Fitting a minibinder to an Hsp90 activator homologue

A lone aspartate sets its negative charge beside a patch of aromatic and aliphatic side chains. This is our site, on the Activator of Hsp90 ATPase homologue 1/2-like C-terminal domain-containing protein.

The target sequence: MSTTNNPFVAKAEMLIRKPVTEVFEAFVNPEITSMFWFTKSSGRLEEGKEVTWTWEMYNVSVPVNVKSVVPNKTILISWGNYKEETTVEWTFTEMKNNSTFVSIVNSGFKGDNEQLIAQIRDATEGFTLVLAGLKAYLEHTIQLNLVGDRFSQE

Our 63-residue starting binder: MSRKQREALANLKRIYKHDPVVAEILDDIEERGYMTEEDRELLYKYGSQFFFLTQYLIEALAQ

Predicted structure:
């Protein structure tokens, strides 16, 4: 059981009107993920491996430790700077009409209450934009660039 | 400051332009030309973060 009744998590959920195999592949295959999230990756998500995700517009690279990959069911990673690593767990639930319900939970935030609130708010916003971009891309073949456009370019 | 530090500072200023407390800290860093440990602690304390990406920008600014 990866979480106990801990209220200090960030959670984003969304129904994606595509089969679970397609939705799962979109997160493990960086050729697809880079259409709605980071811009570059060193490789696919493989259990027990490390990958590097890059947001090129900010010249920021993040090491990601892939803890678990259960095909079409779950993904678990850890990421963040060394002393403030958190975990992110995807759960993919097959739904009627070839749809998938995606749940993303980011856990392990540290700090005082003000810092915790800020981190949870920011992660919830970010994963919601990721899921919205995924939905636009998979269902409608539209790249909204929501993550990249979150900040002014001026 | 180095090119990477200037780029990180510019991105941090864009991210925090609507946060007057953090914006003032960033303006002071720019005028001074370097980040102190106190600056770093204040940015972590008062700066909201997007996917913790600002943590990476803060550390790039620190070196």
């Amino acid at each position: 059981m990866s979480t106990t009744n801990n209220p200090f998590v960030a959670k984003a959920e969304m129904l994606i009107r595509k089969p679970v195999t397609e939705v799962f592949e979109a997160f493990v295959n960086p050729e697809i993920t880079s259409m709605f999230w980071f811009t570059k990756s060193s490789g696919r998500l493989e259990e027990g491996k490390e990958v590097t995700w890059t947001w090129e517009m900010y010249n920021v690279s993040v090491p990601v430790n892939v803890k678990s990959v259960v095909p079409n069911k779950t993904i678990l990673i850890s990421w963040g700077n060394y002393k403030e690593e958190t975990t992110v767990e995807w759960t993919f639930t097959e739904m009627k009409n070839n749809s998938t319900f995606v749940s993303i939970v980011n856990s392990g935030f540290k700090g005082d209450n003000e810092q915790l609130i800020a981190q949870i708010r920011d992660a919830t916003e970010g994963f919601t934009l990721v899921l919205a971009g995924l939905k636009a891309y998979l269902e409608h073949t539209i790249q909204l660039n929501l993550v990249g456009d979150r900040f002014s370019q001026e | 400051m180095s090119r990477k530090q200037r780029e990180a500072l510019a991105n941090l200023k864009r991210i925090y332009k609507h946060d007057p407390v953090v914006a003032e800290i960033l303006d002071d860093i720019e005028e001074r030309g370097y980040m102190t440990e106190e600056d770093r602690e204040l940015l972590y304390k008062y700066g909201s973060q997007f996917f913790f990406l600002t943590q990476y920008l803060i550390e790039a600014l620190a070196q």

Every structure and every shift in binding here comes from computation, with nothing measured. We mutate only the binder, so the residues it touches are the target's. Each variant is built on, and compared with, the best design so far: the incumbent.

We begin with glycine in place of Gln49, whose backbone hydrogen-bonds to the target's Asp122, and valine in place of Leu53, which rests on Trp55. Predicted binding is about unchanged, and the starting design stays. Gly49 keeps the backbone bond, suggesting it needs no side chain, while Val53 meets Tyr58 instead.

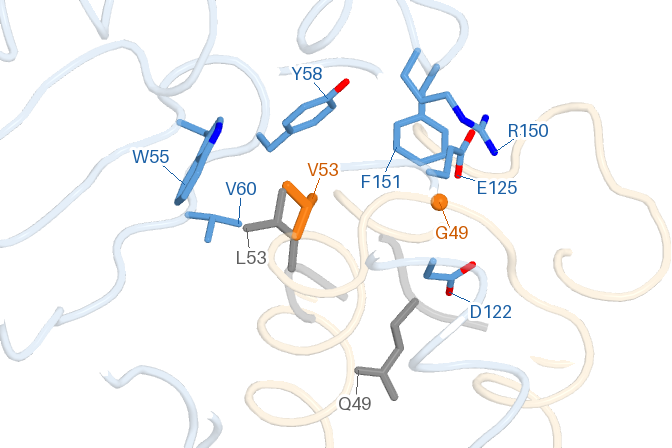
Valine in place of Leu53 and glycine in place of Gln49 near target Trp55, Tyr58 and Asp122, with old side chains gray, new ones orange and target residues blue. The close-ups each come from a single predicted structure, whose polar contacts are dashed; only those that persist from model to model count as bonds in the text.

Next comes histidine in place of Phe51, which contacts target Trp79, Gly126, Phe127 and Val130, with serine in place of Leu53, Trp55's neighbor. This ranks far worse. No reliable pose emerges, perhaps because two hydrophobic contacts turn polar at once.

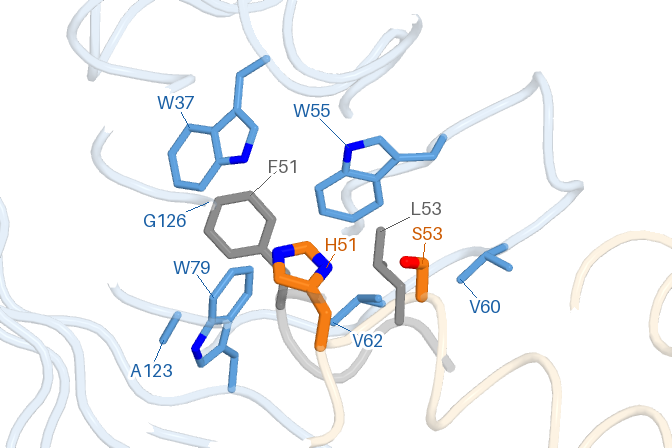
Histidine in place of Phe51 and serine in place of Leu53, overlaid on the earlier pose near target Trp55 and Trp79.

Now take glutamine in place of Phe51, and isoleucine in place of Phe52, which lies against target Trp79 and Gly80. The pair is predicted to boost binding greatly and becomes the incumbent. Gln51 hydrogen-bonds to Asp122 and the backbone of Gln119, while Ile52 nestles against Val62 and Trp79. Each plausibly suits its surroundings, one polar and one greasy, but we cannot divide the credit.

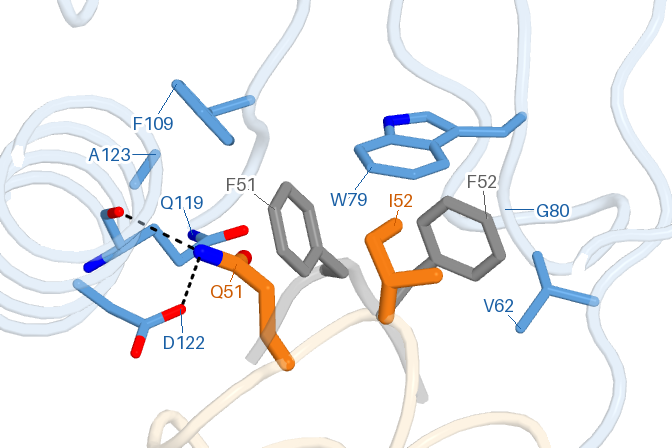
Glutamine in place of Phe51 and isoleucine in place of Phe52 near target Trp79, Gln119 and Asp122, the old binder overlaid on the new pose.

The binder's Phe50 now touches target Tyr58, Val147 and Phe151, while its Glu59 grazes Asn81. With tyrosine in place of Phe50 and aspartate in place of Glu59, the design ranks far worse. Asp59 bonds to Asn81, but Tyr50 trades Tyr58 and Val147 for Asp122 and Arg150. A hydroxyl may fit this hydrophobic pocket poorly.

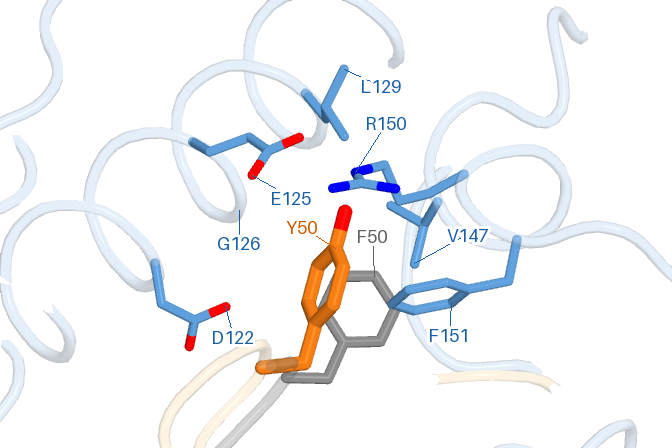
Tyrosine in place of Phe50, near target Asp122, Val147, Arg150 and Phe151.

We try arginine in place of Tyr44, which hydrogen-bonds to target Asn81, and lysine in place of Leu53, now against Trp55, Tyr58 and Val60. Binding is predicted to diminish sharply. Arg44 forms a salt bridge with Glu84, but Lys53 loses Val60 and brings charge into a greasy patch, a likely cost.

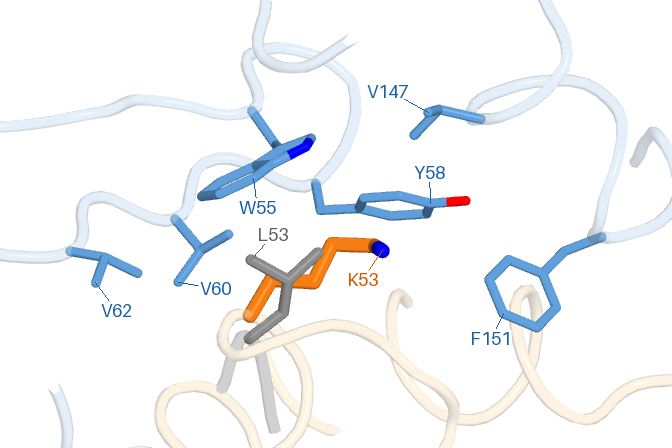
Lysine in place of Leu53, near target Trp55, Tyr58 and Val60.

Consider glutamine in place of Asn11, which bonds to the target's Tyr58 backbone, and valine in place of Leu57, which covers Val60. The variant is predicted to bind much more weakly. Gln11 still makes backbone bonds, but Val57 hardly reaches Val60 and the pose shifts. Side-chain length may matter at either position.

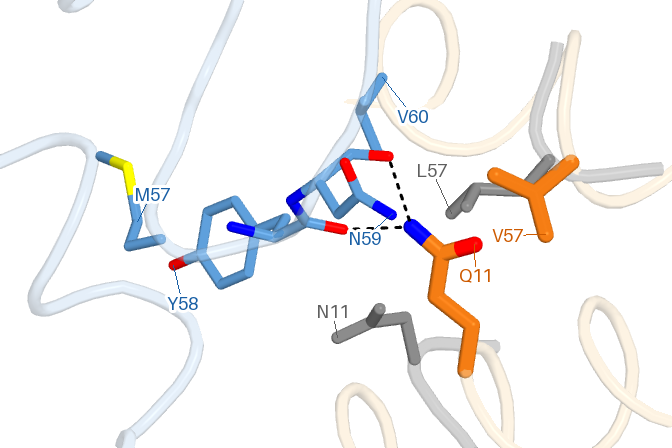
Glutamine in place of Asn11 and valine in place of Leu57, near target Tyr58, Asn59 and Val60.

On the binder's fourth helix, Gln55 bonds to the target's Asn81 backbone; Tyr56 bonds to Gly80's backbone and lies over Val62 and Pro63. Histidine in place of Gln55 with tryptophan in place of Tyr56 ranks far worse. His55 finds no steady partner, and Trp56 keeps the packing without the bond. The lost backbone bonds are a likely cause.

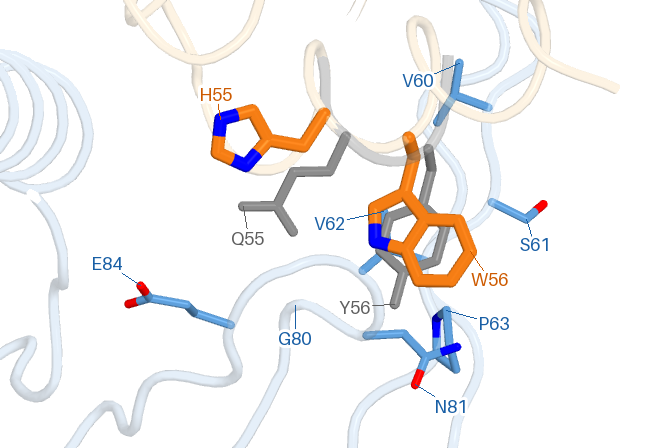
Tryptophan in place of Tyr56 and histidine in place of Gln55, near target Val62, Pro63, Gly80 and Asn81.

Then we put methionine in place of that same Tyr56, and serine in place of Lys17, which bonds to the target's Glu154 backbone. This is predicted to diminish binding greatly. Met56 touches only Val60, and Ser17 just brushes Gln153. Again, the missing tyrosine ring and hydroxyl may matter.

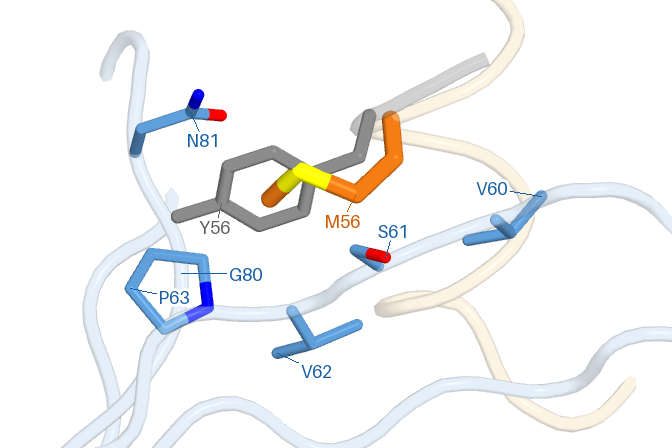
Methionine in place of Tyr56, near target Val60, Val62 and Gly80.

The binder's Arg14 bonds to the target's Met57 backbone and touches Tyr58 and Gln153. Tyrosine in place of Arg14, with phenylalanine in place of Glu59 at the fringe of Asn81, ranks far worse. Tyr14 retains only Tyr58, and Phe59 remains marginal. Arginine's long reach to the backbone is probably missed.

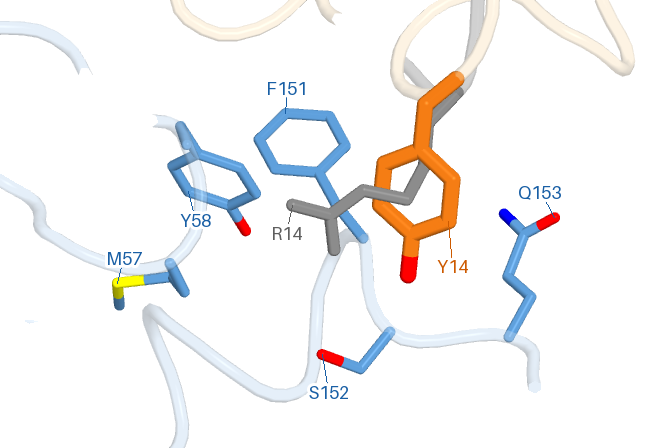
Tyrosine in place of Arg14, near target Met57, Tyr58 and Gln153.

On the first helix, we put tyrosine in place of Glu7, which bonds to target Asn59, and valine in place of Ile15, which spans Tyr58 and Phe151. Predicted binding is much weaker. Tyr7 merely leans on Asn59, and Val15 reaches only Phe151, apparently too short for both rings.

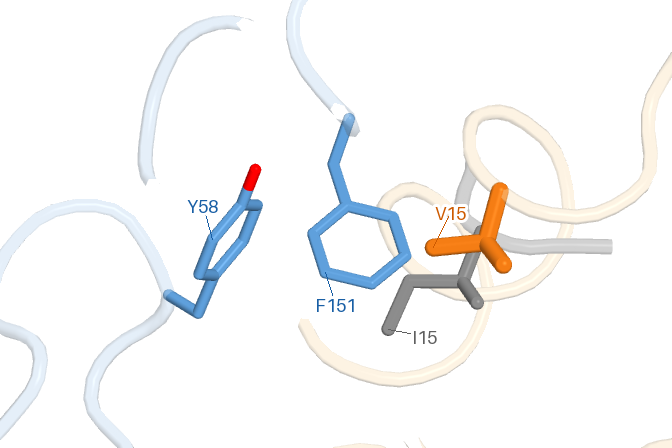
Valine in place of Ile15, near target Tyr58 and Phe151.

What about methionine in place of Ile15, between those rings, and leucine in place of Gln55, the partner of target Asn81? The variant ranks far worse. Met15 keeps both rings, but Leu55 scarcely meets the loop. Suspicion falls on leucine, whose side chain cannot hydrogen-bond.

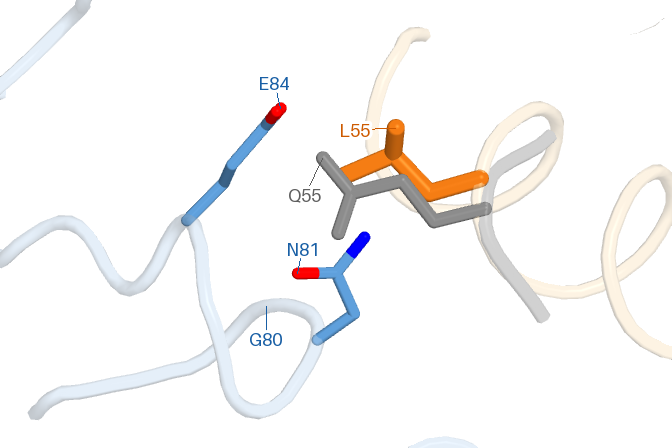
Leucine in place of Gln55, near target Gly80, Asn81 and Glu84.

Serine in place of Arg14 and glutamate in place of Gln55 alter the partners of target Met57 and Asn81. Together they are predicted to diminish binding. Glu55 bonds to the backbones of Asn81 and Tyr82, while Ser14 has no lasting contact, so losing arginine may be the larger cost.

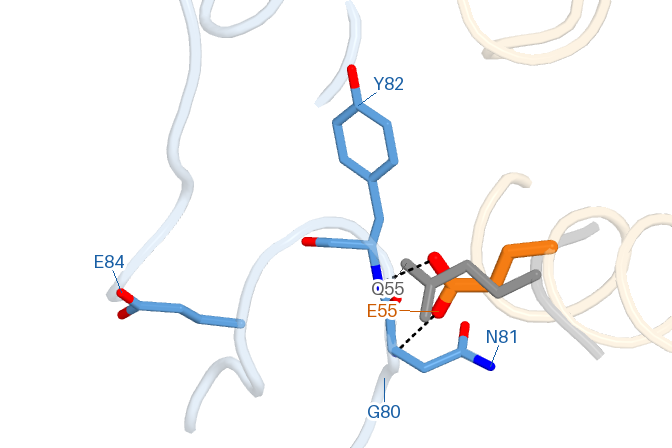
Glutamate in place of Gln55, near target Asn81, Tyr82 and Glu84.

In the incumbent, Gln49 bonds to target Arg150 and touches Phe151. We put tyrosine in place of Gln49 and valine in place of the ring-spanning Ile15. This ranks far worse. Tyr49 contacts both partners without the bond, and Val15 again reaches just one ring, now Tyr58, a plausible weakness.

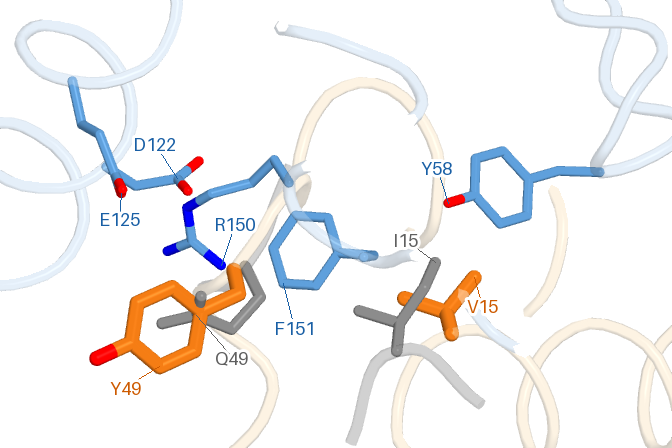
Tyrosine in place of Gln49 and valine in place of Ile15, near target Tyr58, Arg150 and Phe151.

Now for tryptophan in place of Gln49, beside target Arg150, and tyrosine in place of Gln51, which bonds to Gln119 and Asp122. The design is predicted to bind far more weakly. Trp49 lies on Arg150 and Phe151; Tyr51 leaves Asp122 for Thr86 and Phe109. The added bulk may unsettle the binder's Phe50, which loses Tyr58.

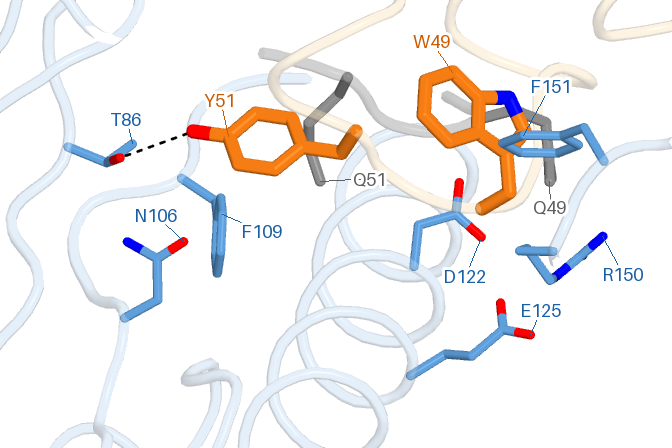
Tyrosine in place of Gln51 and tryptophan in place of Gln49, near target Thr86, Phe109, Asp122 and Arg150.

We introduce aspartate in place of Asn11, the partner of target Tyr58, and aspartate in place of Glu59, near Asn81. The ranking is far worse. The new residues bond to Asn59 and Asn81 respectively, but the Tyr58 backbone bond disappears, perhaps because aspartate lacks asparagine's hydrogen-bond donor.

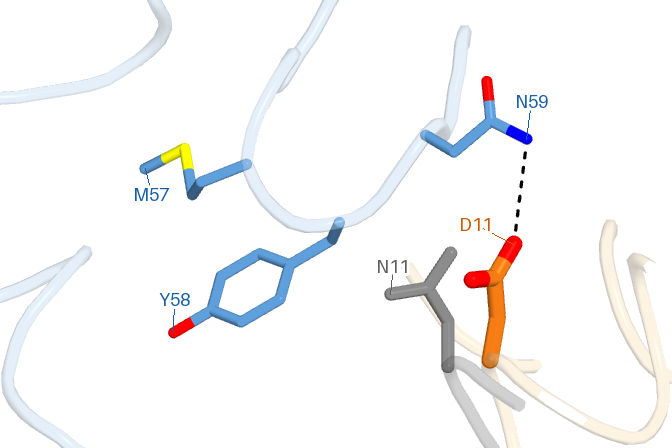
Aspartate in place of Asn11, near target Met57, Tyr58 and Asn59.

Lysine in place of Gln51 and histidine in place of Tyr56 change the partners of target Asp122 and Gly80. They are predicted to diminish binding steeply. Lys51 forms a salt bridge with Glu84, and His56 touches Val60 and Val62. Those contacts apparently cannot replace the lost bonds to Gln119, Asp122's side chain and Gly80.

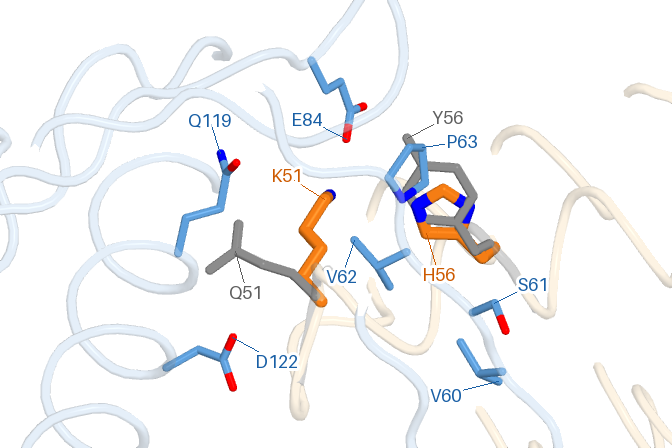
Histidine in place of Tyr56 and lysine in place of Gln51, near target Val60, Val62, Glu84 and Asp122.

Here is serine in place of Ala23, which has no steady target contact, with glycine in place of Gln49, Arg150's partner. This variant is predicted to bind more tightly and becomes the incumbent. Ser23 stays clear, Gly49 bonds through its backbone to Asp122, and the binder's Phe50 gains target Gly126 and Leu129. Glycine's flexibility may help the loop settle, though it brought no gain in our first variant, in different company, and serine could contribute.

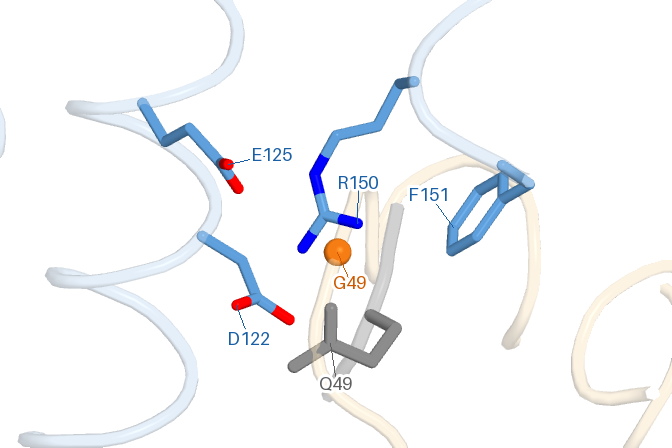
Glycine in place of Gln49, near target Asp122, Glu125, Arg150 and Phe151.

We put asparagine in place of Gln55, now bonded to the backbones of target Asn81 and Tyr82, and arginine in place of Glu59, still skimming Asn81. This ranks far worse. Arg59 rests on Asn81, but Asn55 only grazes Glu84, seemingly too short for the backbone bonds.

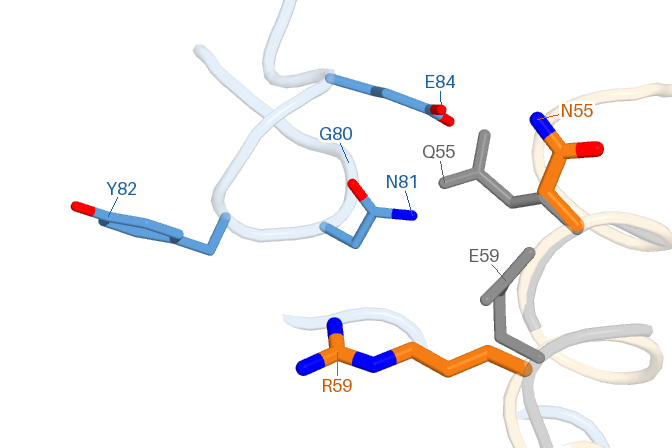
Asparagine in place of Gln55 and arginine in place of Glu59, near target Asn81, Tyr82 and Glu84.

Our best design therefore carries Ser23, Gly49, Gln51 and Ile52. It ranks far better than the start, with a confidently predicted interface.

Its sequence: MSRKQREALANLKRIYKHDPVVSEILDDIEERGYMTEEDRELLYKYGSGFQILTQYLIEALAQ

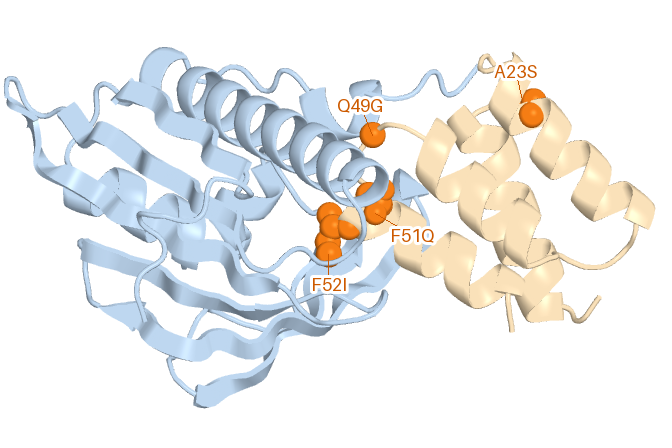
The final complex, with target pale blue, binder pale orange and side chains differing from the start as orange spheres.

So what does this target want? With mutations always paired, we can only infer, but the predictions favor a hydrophobic center: binder Phe50 among target Tyr58, Leu129, Val147 and Phe151, Ile15 spanning the two rings, Ile52 on Trp79, Leu53 on Trp55, and Leu57 on Val60. Beside the target's Asp122, they favor glycine at binder position 49 and glutamine at 51, although that glutamine's side-chain hydrogen bonds are absent from the final model.

At the rim, they favor reach: binder Arg14 to the target's Met57 backbone, Gln55 to the Asn81 and Tyr82 backbones, and Tyr56 across Val62 and Pro63. They disfavor polar groups at binder positions 50 and 53, shorter side chains at 15, 55 and 57, large rings at 49, and new salt bridges bought at the expense of existing packing and backbone bonds.